# Shaping a minibinder for Plasmodium falciparum FKBP35

A lone tyrosine marks one end of this site on the FKBP-type domain of FKBP35, a peptidyl-prolyl cis-trans isomerase from Plasmodium falciparum. From its loop, the site runs along an exposed strand edge and the helix beside it. The structures and binding outcomes described here are all computational predictions, not experimental measurements.

Target sequence: GNEVTVHYVGKLESTGKVFDSSFDRNVPFKFHLEQGEVIKGWDICVSSMRKNEKCLVRIESMYGYGDEGCGESIPGNSVLLFEIELLSFR

Starting minibinder, 72 residues: MNEPSPDRMIIIVDAPADPESEEGRRTAREALALAERYLARLDVETIVIFFVATDDEGEIVDIRRVTVPRPR

The two are predicted to dock like this:
């Protein structure tokens, strides 16, 4: 349940189109690990990261938004690419 | 995030619970080939692959970690 703070950019592997970015808000994103606040792929990758680490992360749809997708920007069965920087944890 | 130089790459793959099955071996071959393609394009030392298996209810029942180093 640790609180983590990240910066990230997410895009669809299929199109290269960015669907979300914490940089657009100029505010880092905070969430609690393993509490269902984010997609399962994030819980797995972020829990393996160290402070100040920047990772490119590829997430198959089963551990992203599944066959339903998310809103208008993420179709069903999308492979997601993120760049995630772990800024802090507590 | 404007800099294209991550410290490493992480690949999250949906995989069968039995890695020795035909599907398990195929999944591993495909994931390793993908990792090698990324190593050819990226300036990272390693790629970590998480092979994640779920049961019929969607609960994670296994996670296997494989580290693919940059060949010398």
């Amino acid at each position: 349940g640790n609180e983590v703070t990240v910066h990230y950019v997410g895009k669809l592997e299929s199109t290269g189109k960015v669907f979300d970015s914490s940089f657009d808000r100029n505010v880092p994103f905070k969430f609690h690990l393993e509490q269902g606040e984010v997609i399962k792929g994030w819980d797995i990758c972020v829990s393996s990261m160290r402070k100040n680490e920047k990772c490119l992360v590829r997430i198959e749809s089963m551990y992203g938004y599944g066959d339903e997708g998310c809103g208008e920007s993420i179709p069903g069965n999308s492979v997601l690419l993120f760049e995630i920087e772990l800024l802090s944890f507590r | 995030m404007n800099e294209p130089s991550p410290d490493r790459m992480i690949i999250i793959v949906d995989a069968p619970a039995d890695p020795e099955s035909e599907e398990g071996r195929r999944t591993a071959r495909e994931a390793l080939a993908l990792a090698e393609r990324y190593l050819a394009r990226l300036d990272v030392e390693t790629i970590v692959i998480f092979f994640v298996a779920t049961d019929d209810e969607g609960e994670i029942v296994d996670i296997r970690r494989v580290t693919v180093p940059r060949p010398r």

The binder's first strand pairs with the backbone of target Leu56, Arg58 and Glu60. Its second strand covers target Ile44 and Ser48 on the helix and reaches the tyrosine, target Tyr63. Mutations are always in the binder, and each design is compared with the template, the best design so far, which stays the same until a better one replaces it.

## The paired strand and its surroundings

What does Met1Trp + Arg8His + Tyr38Arg + Phe50Met do?

The calculation strongly disfavors it. The binder's tail gains broad contact through Trp1, and its helix trades contact with target Arg58 for a salt bridge to target Glu13. However, His8 loses the salt bridge to target Glu53, Met50 no longer reaches target Ser48, and a backbone hydrogen bond to target Arg58 disappears. Losses in the middle of the interface may outweigh gains at its rim.

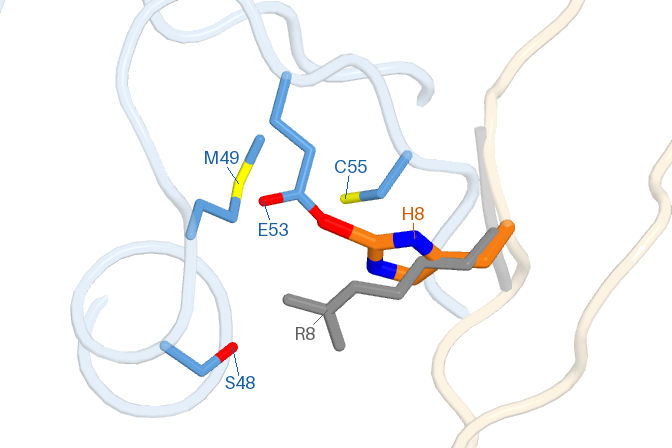
Arg8His, with the old side chain in gray, the new one in orange, and target Ser48, Met49, Glu53 and Cys55 in blue. The close-ups each come from a single predicted structure, whose polar contacts are dashed; the text goes by what most predictions agree on, which may be fewer bonds.

How does Met1Asn + Asp62Asn fare?

Predicted binding is about the same. Neither binder position, at the tip of the tail or in the third strand, touches the target steadily before or after.

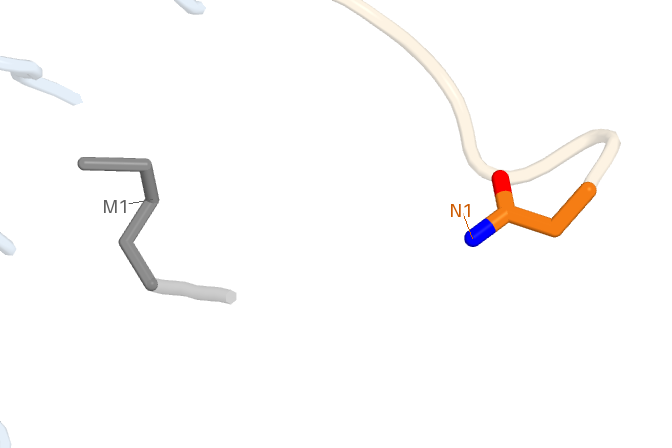
Met1Asn, with the old binder laid onto the new pose and no target residue near enough to draw.

What comes of Asp14Asn + Gly58Glu?

The calculation has no real preference. At the end of the first strand, Asn14 keeps aspartate's hydrogen bonds to target Glu60 and Tyr63. Binder loop position 58 bonds to target Lys40 through its backbone, which glutamate also supplies.

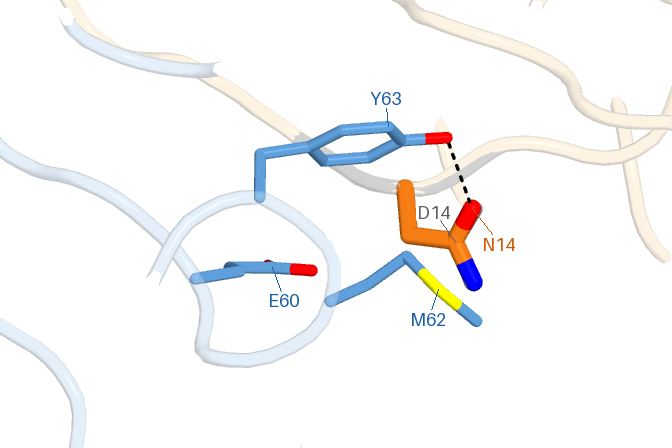
Asp14Asn beside target Glu60, Met62 and Tyr63.

What about Asp7Glu + Arg8Ile + Ile11Gln + Ala53Trp?

It is expected to hurt slightly. Glu7, just before the first strand, loses aspartate's hydrogen bonds to target Lys54. Ile8 keeps the backbone pairing but cannot make arginine's polar links to target Ser48 and Glu53. Binder positions 11 and 53 only graze the target either way, so the lost polar contacts may explain the small cost.

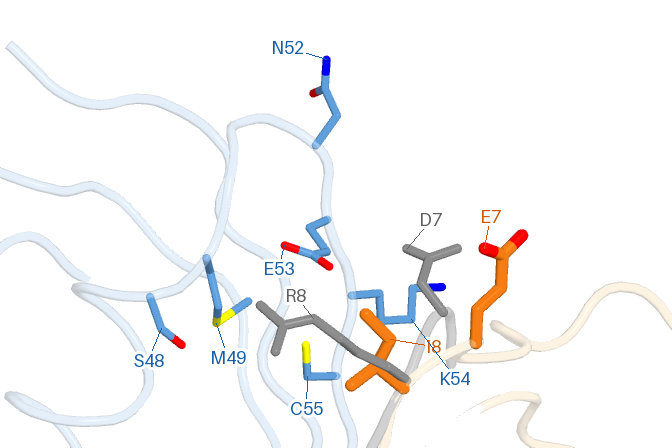
Arg8Ile and Asp7Glu near target Ser48, Glu53, Lys54 and Cys55.

Does Met1Arg + Arg8Tyr change the prediction?

Hardly at all. Arg1 finds no steady partner, while Tyr8 replaces the salt bridge to target Glu53 with a hydrogen bond and still rests against target Cys55. A positive charge at binder position 8 appears dispensable.

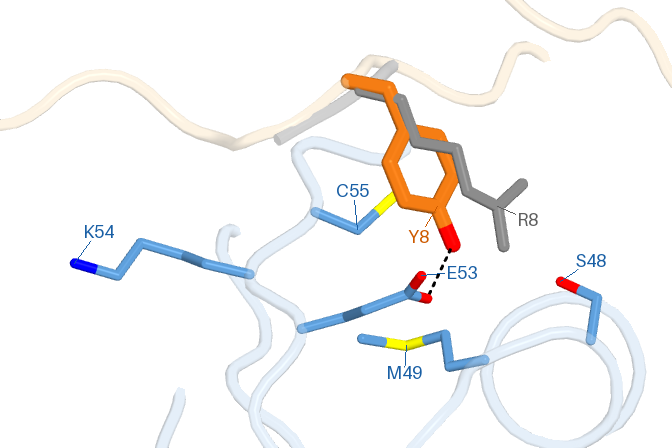
Arg8Tyr with target Ser48, Glu53, Lys54 and Cys55.

Where does Asp7His + Arg8Ser + Ile10Val + Phe50Ser stand?

It is a poorer predicted binder. His7 and Ser8 retain their backbone pairing but shed side-chain contacts, while Val10 keeps isoleucine's partners. On the second strand, Ser50 only brushes target Ile44, which phenylalanine covers along with target Ser48. Uncovering that helix surface is a plausible cost, though the design does not isolate it.

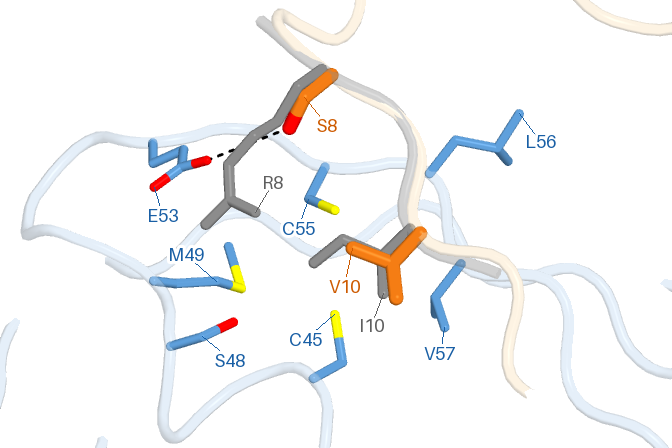
Ile10Val and Arg8Ser among target Cys45, Ser48, Glu53, Cys55 and Val57.

What happens with Met1Gln + Asp7Glu?

By the model, it is about as likely to bind as the template. Gln1 makes no lasting contact, and Glu7 again gives up the hydrogen bonds to target Lys54, suggesting that the interface can spare them.

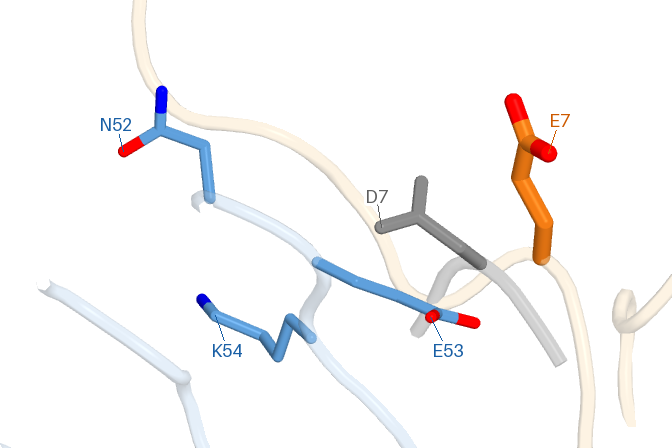
Asp7Glu next to target Asn52, Glu53 and Lys54.

How does the calculation treat Asp7Trp + Val52Tyr?

It disfavors the pair. Trp7 trades hydrogen bonds for broad contact with target Lys54, Cys55, Leu56 and Glu83. On the second strand, Tyr52 keeps valine's partners, target Ile44 and Tyr63. Other binder residues lose touch with target Cys45 and Cys55, so the added bulk may disturb the fit.

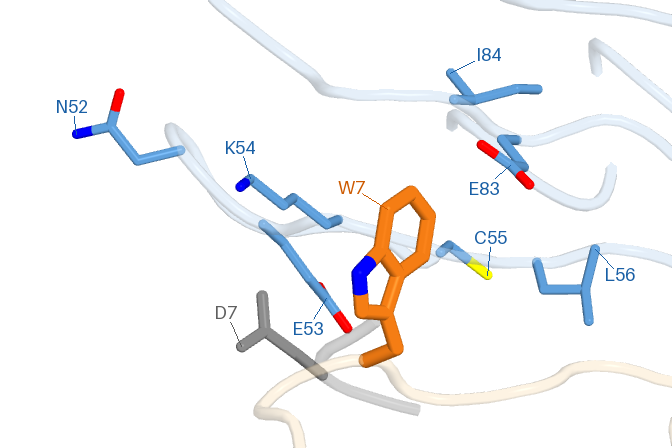
Asp7Trp alongside target Glu53, Lys54, Cys55, Leu56 and Glu83.

What is the effect of Glu3Gln + Arg8His + Ile11Trp + Asp14Trp?

Predicted binding stays roughly level. Gln3 skims target Lys54, and Trp11 gains contact with target Arg58. His8 loses the salt bridge and its backbone pairing, while Trp14 lies against target Met62 and Tyr63 without hydrogen-bonding to the tyrosine. Gains and losses may cancel, or each may be small.

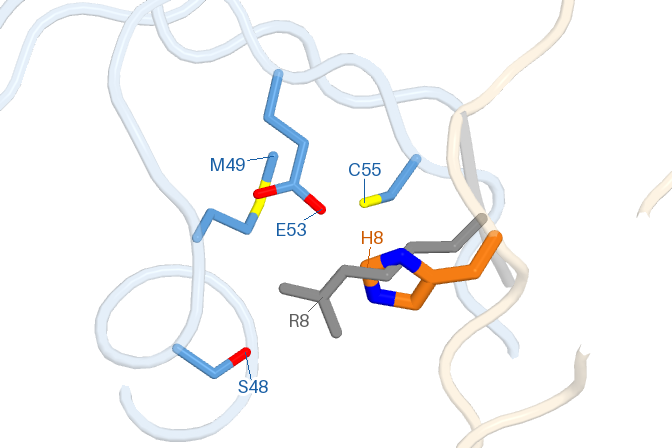
Arg8His near target Ser48, Met49, Glu53 and Cys55.

## The face of the target's sheet

What follows from Pro4Glu + Tyr38Trp?

This is a better predicted binder, and it becomes the template. On the binder's helix, Tyr38 meets target Glu13 and Arg58, whereas Trp38 settles against target Leu56 and Leu81. A broad indole ring suits these hydrophobic side chains. It is the likelier contributor, since Glu4 in the tail only grazes target Lys54, but neither mutation is tested alone.

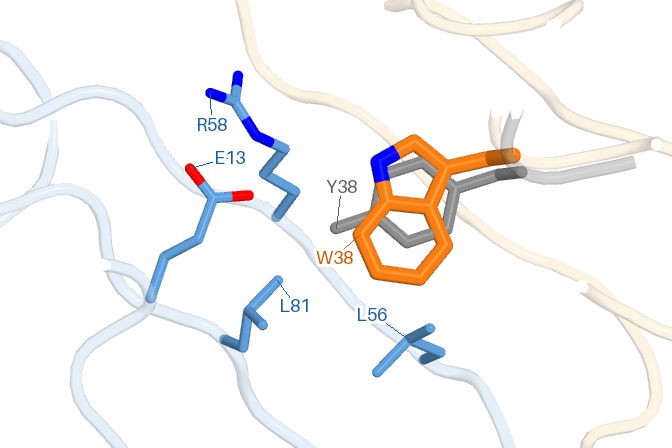
Tyr38Trp with target Glu13, Leu56, Arg58 and Leu81.

How does Pro6Phe + Asp7Val compare?

It is less likely to bind, by the model. Phe6 adds target Lys54 and Glu83 to proline's contacts, but Val7 cannot make aspartate's side-chain hydrogen bond. Neighboring binder Arg8 also loses close contact with target Glu53 and Cys55, hinting that the entry to the first strand fits less well.

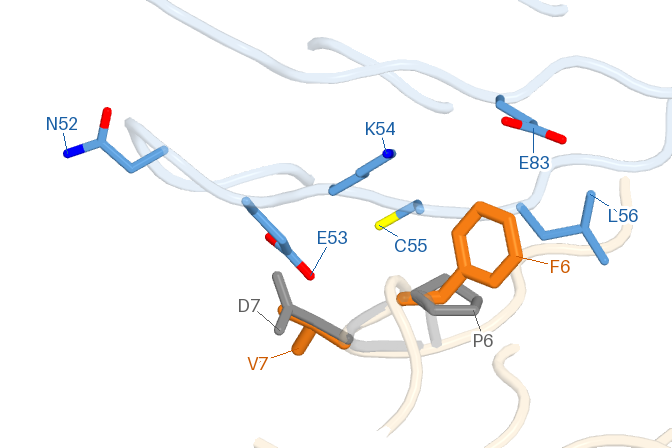
Pro6Phe and Asp7Val beside target Glu53, Lys54, Cys55, Leu56 and Glu83.

## Between the target's strand and helix

What does the model make of Met9Trp + Thr54Met?

It is expected to hurt greatly. Trp9 keeps methionine's contact with target Leu56 but loses target Arg58. Met54 extends beyond target Tyr63 to target Lys40 and Met62, while binder Ile10 and Ile12 lose target Cys45 and Ile59, respectively. Either larger side chain could be shifting the central strand, but the contacts do not fully explain so large a drop.

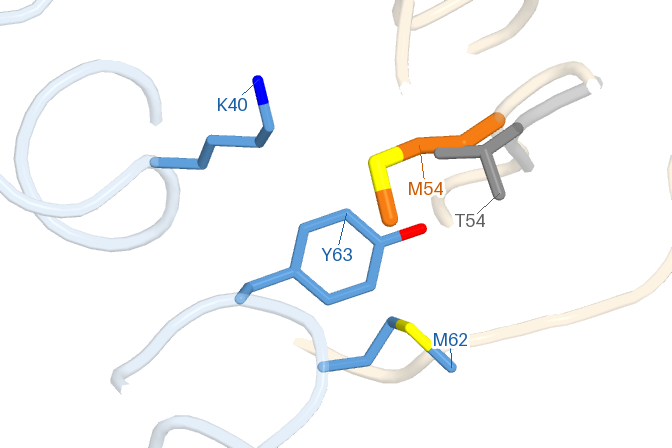
Thr54Met among target Lys40, Met62 and Tyr63.

And Ile10Val + Val52Phe?

The calculation disfavors it. Both new side chains keep their predecessors' partners, yet binder Phe50 loses target Ser48 and binder Met9 loses target Arg58. Together with the earlier Val52Tyr design, this suggests that an aromatic ring is too bulky beside target Ile44 and Tyr63.

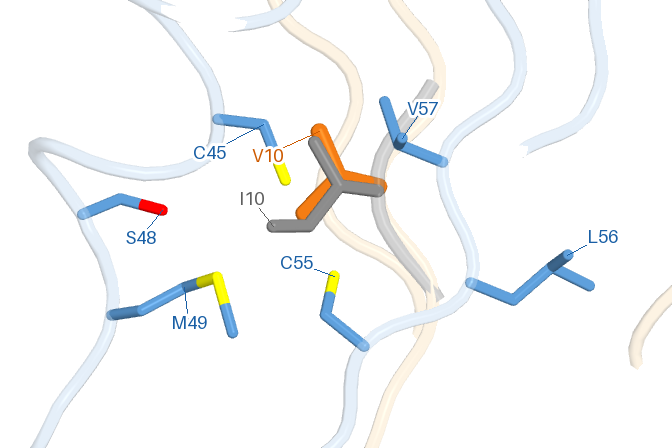
Ile10Val near target Cys45, Met49, Cys55 and Val57.

How does Ile10Val + Phe50Arg turn out?

It is a poorer predicted binder. Val10 falls short of target Cys45 here. Arg50 hydrogen-bonds to the backbone of target Ile44 but gives up phenylalanine's cover of the helix, probably a poor exchange on a partly hydrophobic surface.

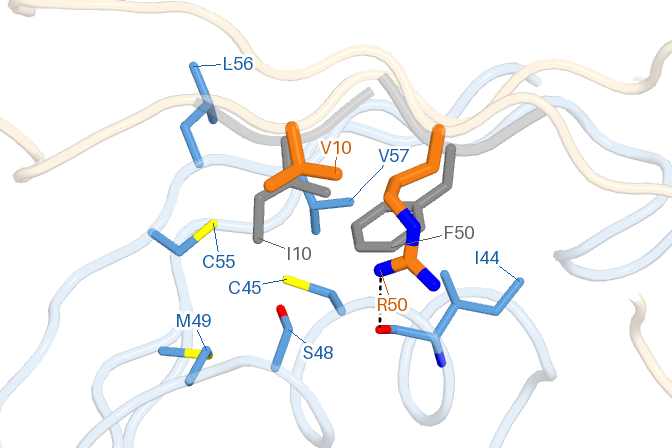
Ile10Val and Phe50Arg with target Ile44, Cys45, Ser48, Cys55 and Val57.

## The binder's N-terminal tail

What does Glu3Tyr + Pro6Leu bring?

The calculation favors it, and both mutations join the template. Glu3 has no steady partner, but Tyr3 hydrogen-bonds to target Lys11 and leans on target Leu56. Leu6 adds target Lys54 and Glu83 to proline's contacts, and binder Met1 now lies on the sheet. The tail appears to become part of the interface. Phe6 reaches the same partners in a disfavored design, so those contacts alone seem insufficient.

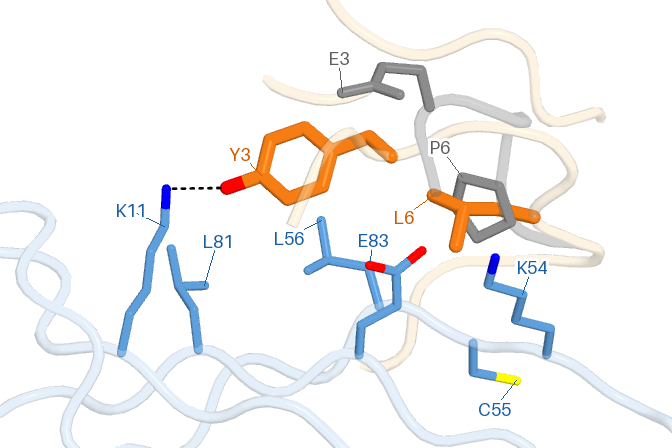
Pro6Leu and Glu3Tyr beside target Lys11, Lys54, Leu56, Leu81 and Glu83.

Does Met1Asp + Ile10Val make a difference?

Predicted binding is essentially unchanged. Asp1 abandons methionine's contacts around target Val9 and Phe82, while Val10 keeps isoleucine's partners. The tail's tip seems to matter little, and the earlier drops involving Ile10Val may owe more to its companion mutations.

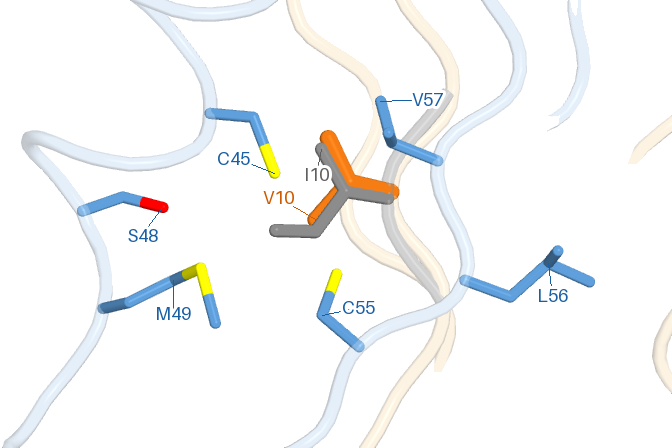
Ile10Val amid target Cys45, Cys55, Leu56 and Val57.

What results from Met1Phe + Val13Asp + Asp14Asn + Phe50Ser?

This set is expected to hurt. Phe1 extends methionine's reach to target Leu56 and Leu81, but Asp13 puts a negative charge beside target Glu60, and Asn14 retains only target Tyr63. Ser50 again leaves target Ile44 with little cover. Charge repulsion and lost hydrophobic contact are both plausible causes.

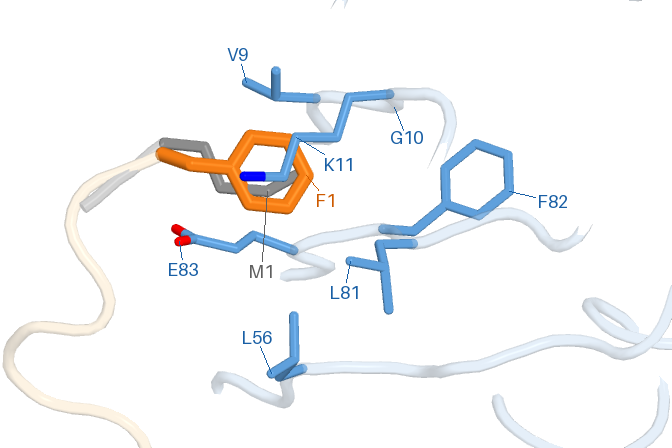
Met1Phe with target Val9, Lys11, Leu56, Leu81, Phe82 and Glu83.

## Around target Tyr63

Where does Ser5Gly + Ile11Met + Thr54Ser + Thr67Asp land?

It is expected to help slightly, and it becomes the template. Where threonine simply rests against target Tyr63, Ser54 hydrogen-bonds to it through both backbone and side chain, although binder Asp14 loses its own bond there. The smaller residue may allow a closer approach. Binder positions 5 and 11 still only skim the target and position 67 has no steady contact, but their contributions cannot be excluded.

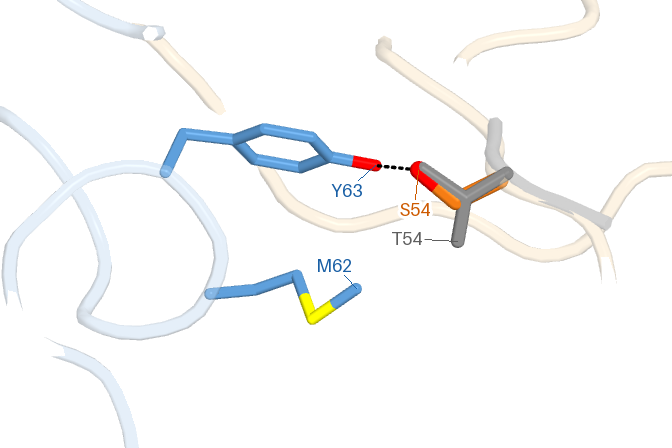
Thr54Ser next to target Met62 and Tyr63.

What is predicted for Arg8Gly + Ile12Leu?

The calculation rates it about level with the template, which stays. Gly8 loses arginine's side-chain contacts but still pairs with the backbone of target Leu56. Leu12 keeps its backbone bonds and touches target Gly41 and Ile44, though no longer target Ile59 or Tyr63. Both positions appear to have some latitude.

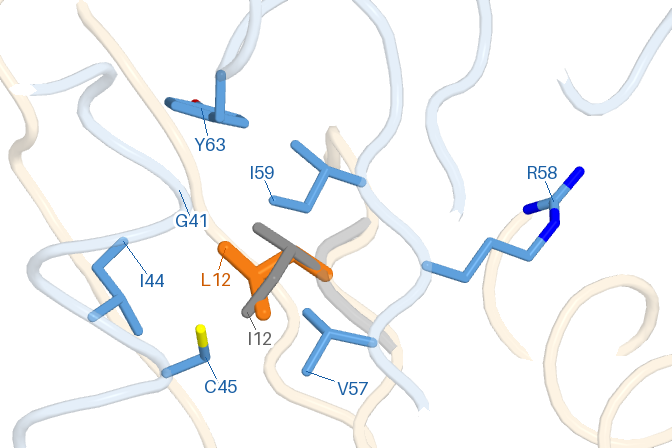
Ile12Leu among target Gly41, Ile44, Ile59 and Tyr63.

## The whole interface

The best design overall carries Glu3Tyr + Pro4Glu + Ser5Gly + Pro6Leu + Ile11Met + Tyr38Trp + Thr54Ser + Thr67Asp. It is a far better predicted binder than the start, and its interface is modelled with confidence.

Final sequence: MNYEGLDRMIMIVDAPADPESEEGRRTAREALALAERWLARLDVETIVIFFVASDDEGEIVDIRRVDVPRPR

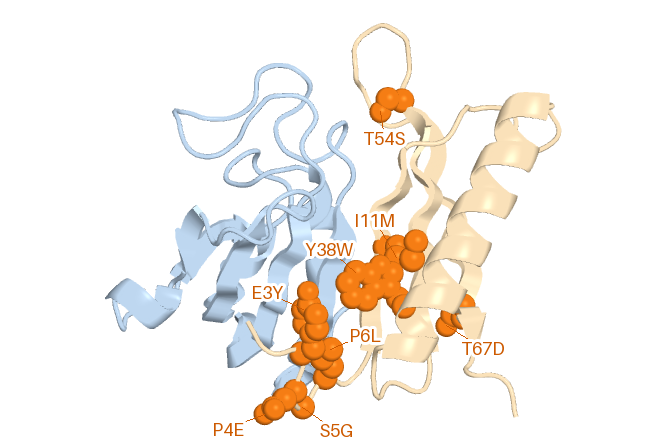
The whole final complex, with the target in pale blue, the binder in pale orange and side chains that differ from the start as orange spheres.

The predictions favor a binder strand paired with the backbone from target Lys54 to Glu60, carrying methionine at position 9 and aliphatic side chains at 10 and 12. Over the target's helix and Tyr63, they favor the binder's large hydrophobic Phe50, compact Val52 and small, hydrogen-bonding Ser54. Around target Leu56, they favor Trp38 from the binder's helix, joined by Tyr3 and Leu6 from its tail. Binder positions 1, 8, 11 and 14 accept varied side chains.

Because the mutations come in groups, the cautions are inferences. The predictions lean against replacing binder Phe50, placing a ring at 52, enlarging 9 and 54 together, putting arginine at 38, or setting an acid at 13 beside target Glu60. Extra contacts at the rim do not appear to repay a loss of hydrophobic fit at the center.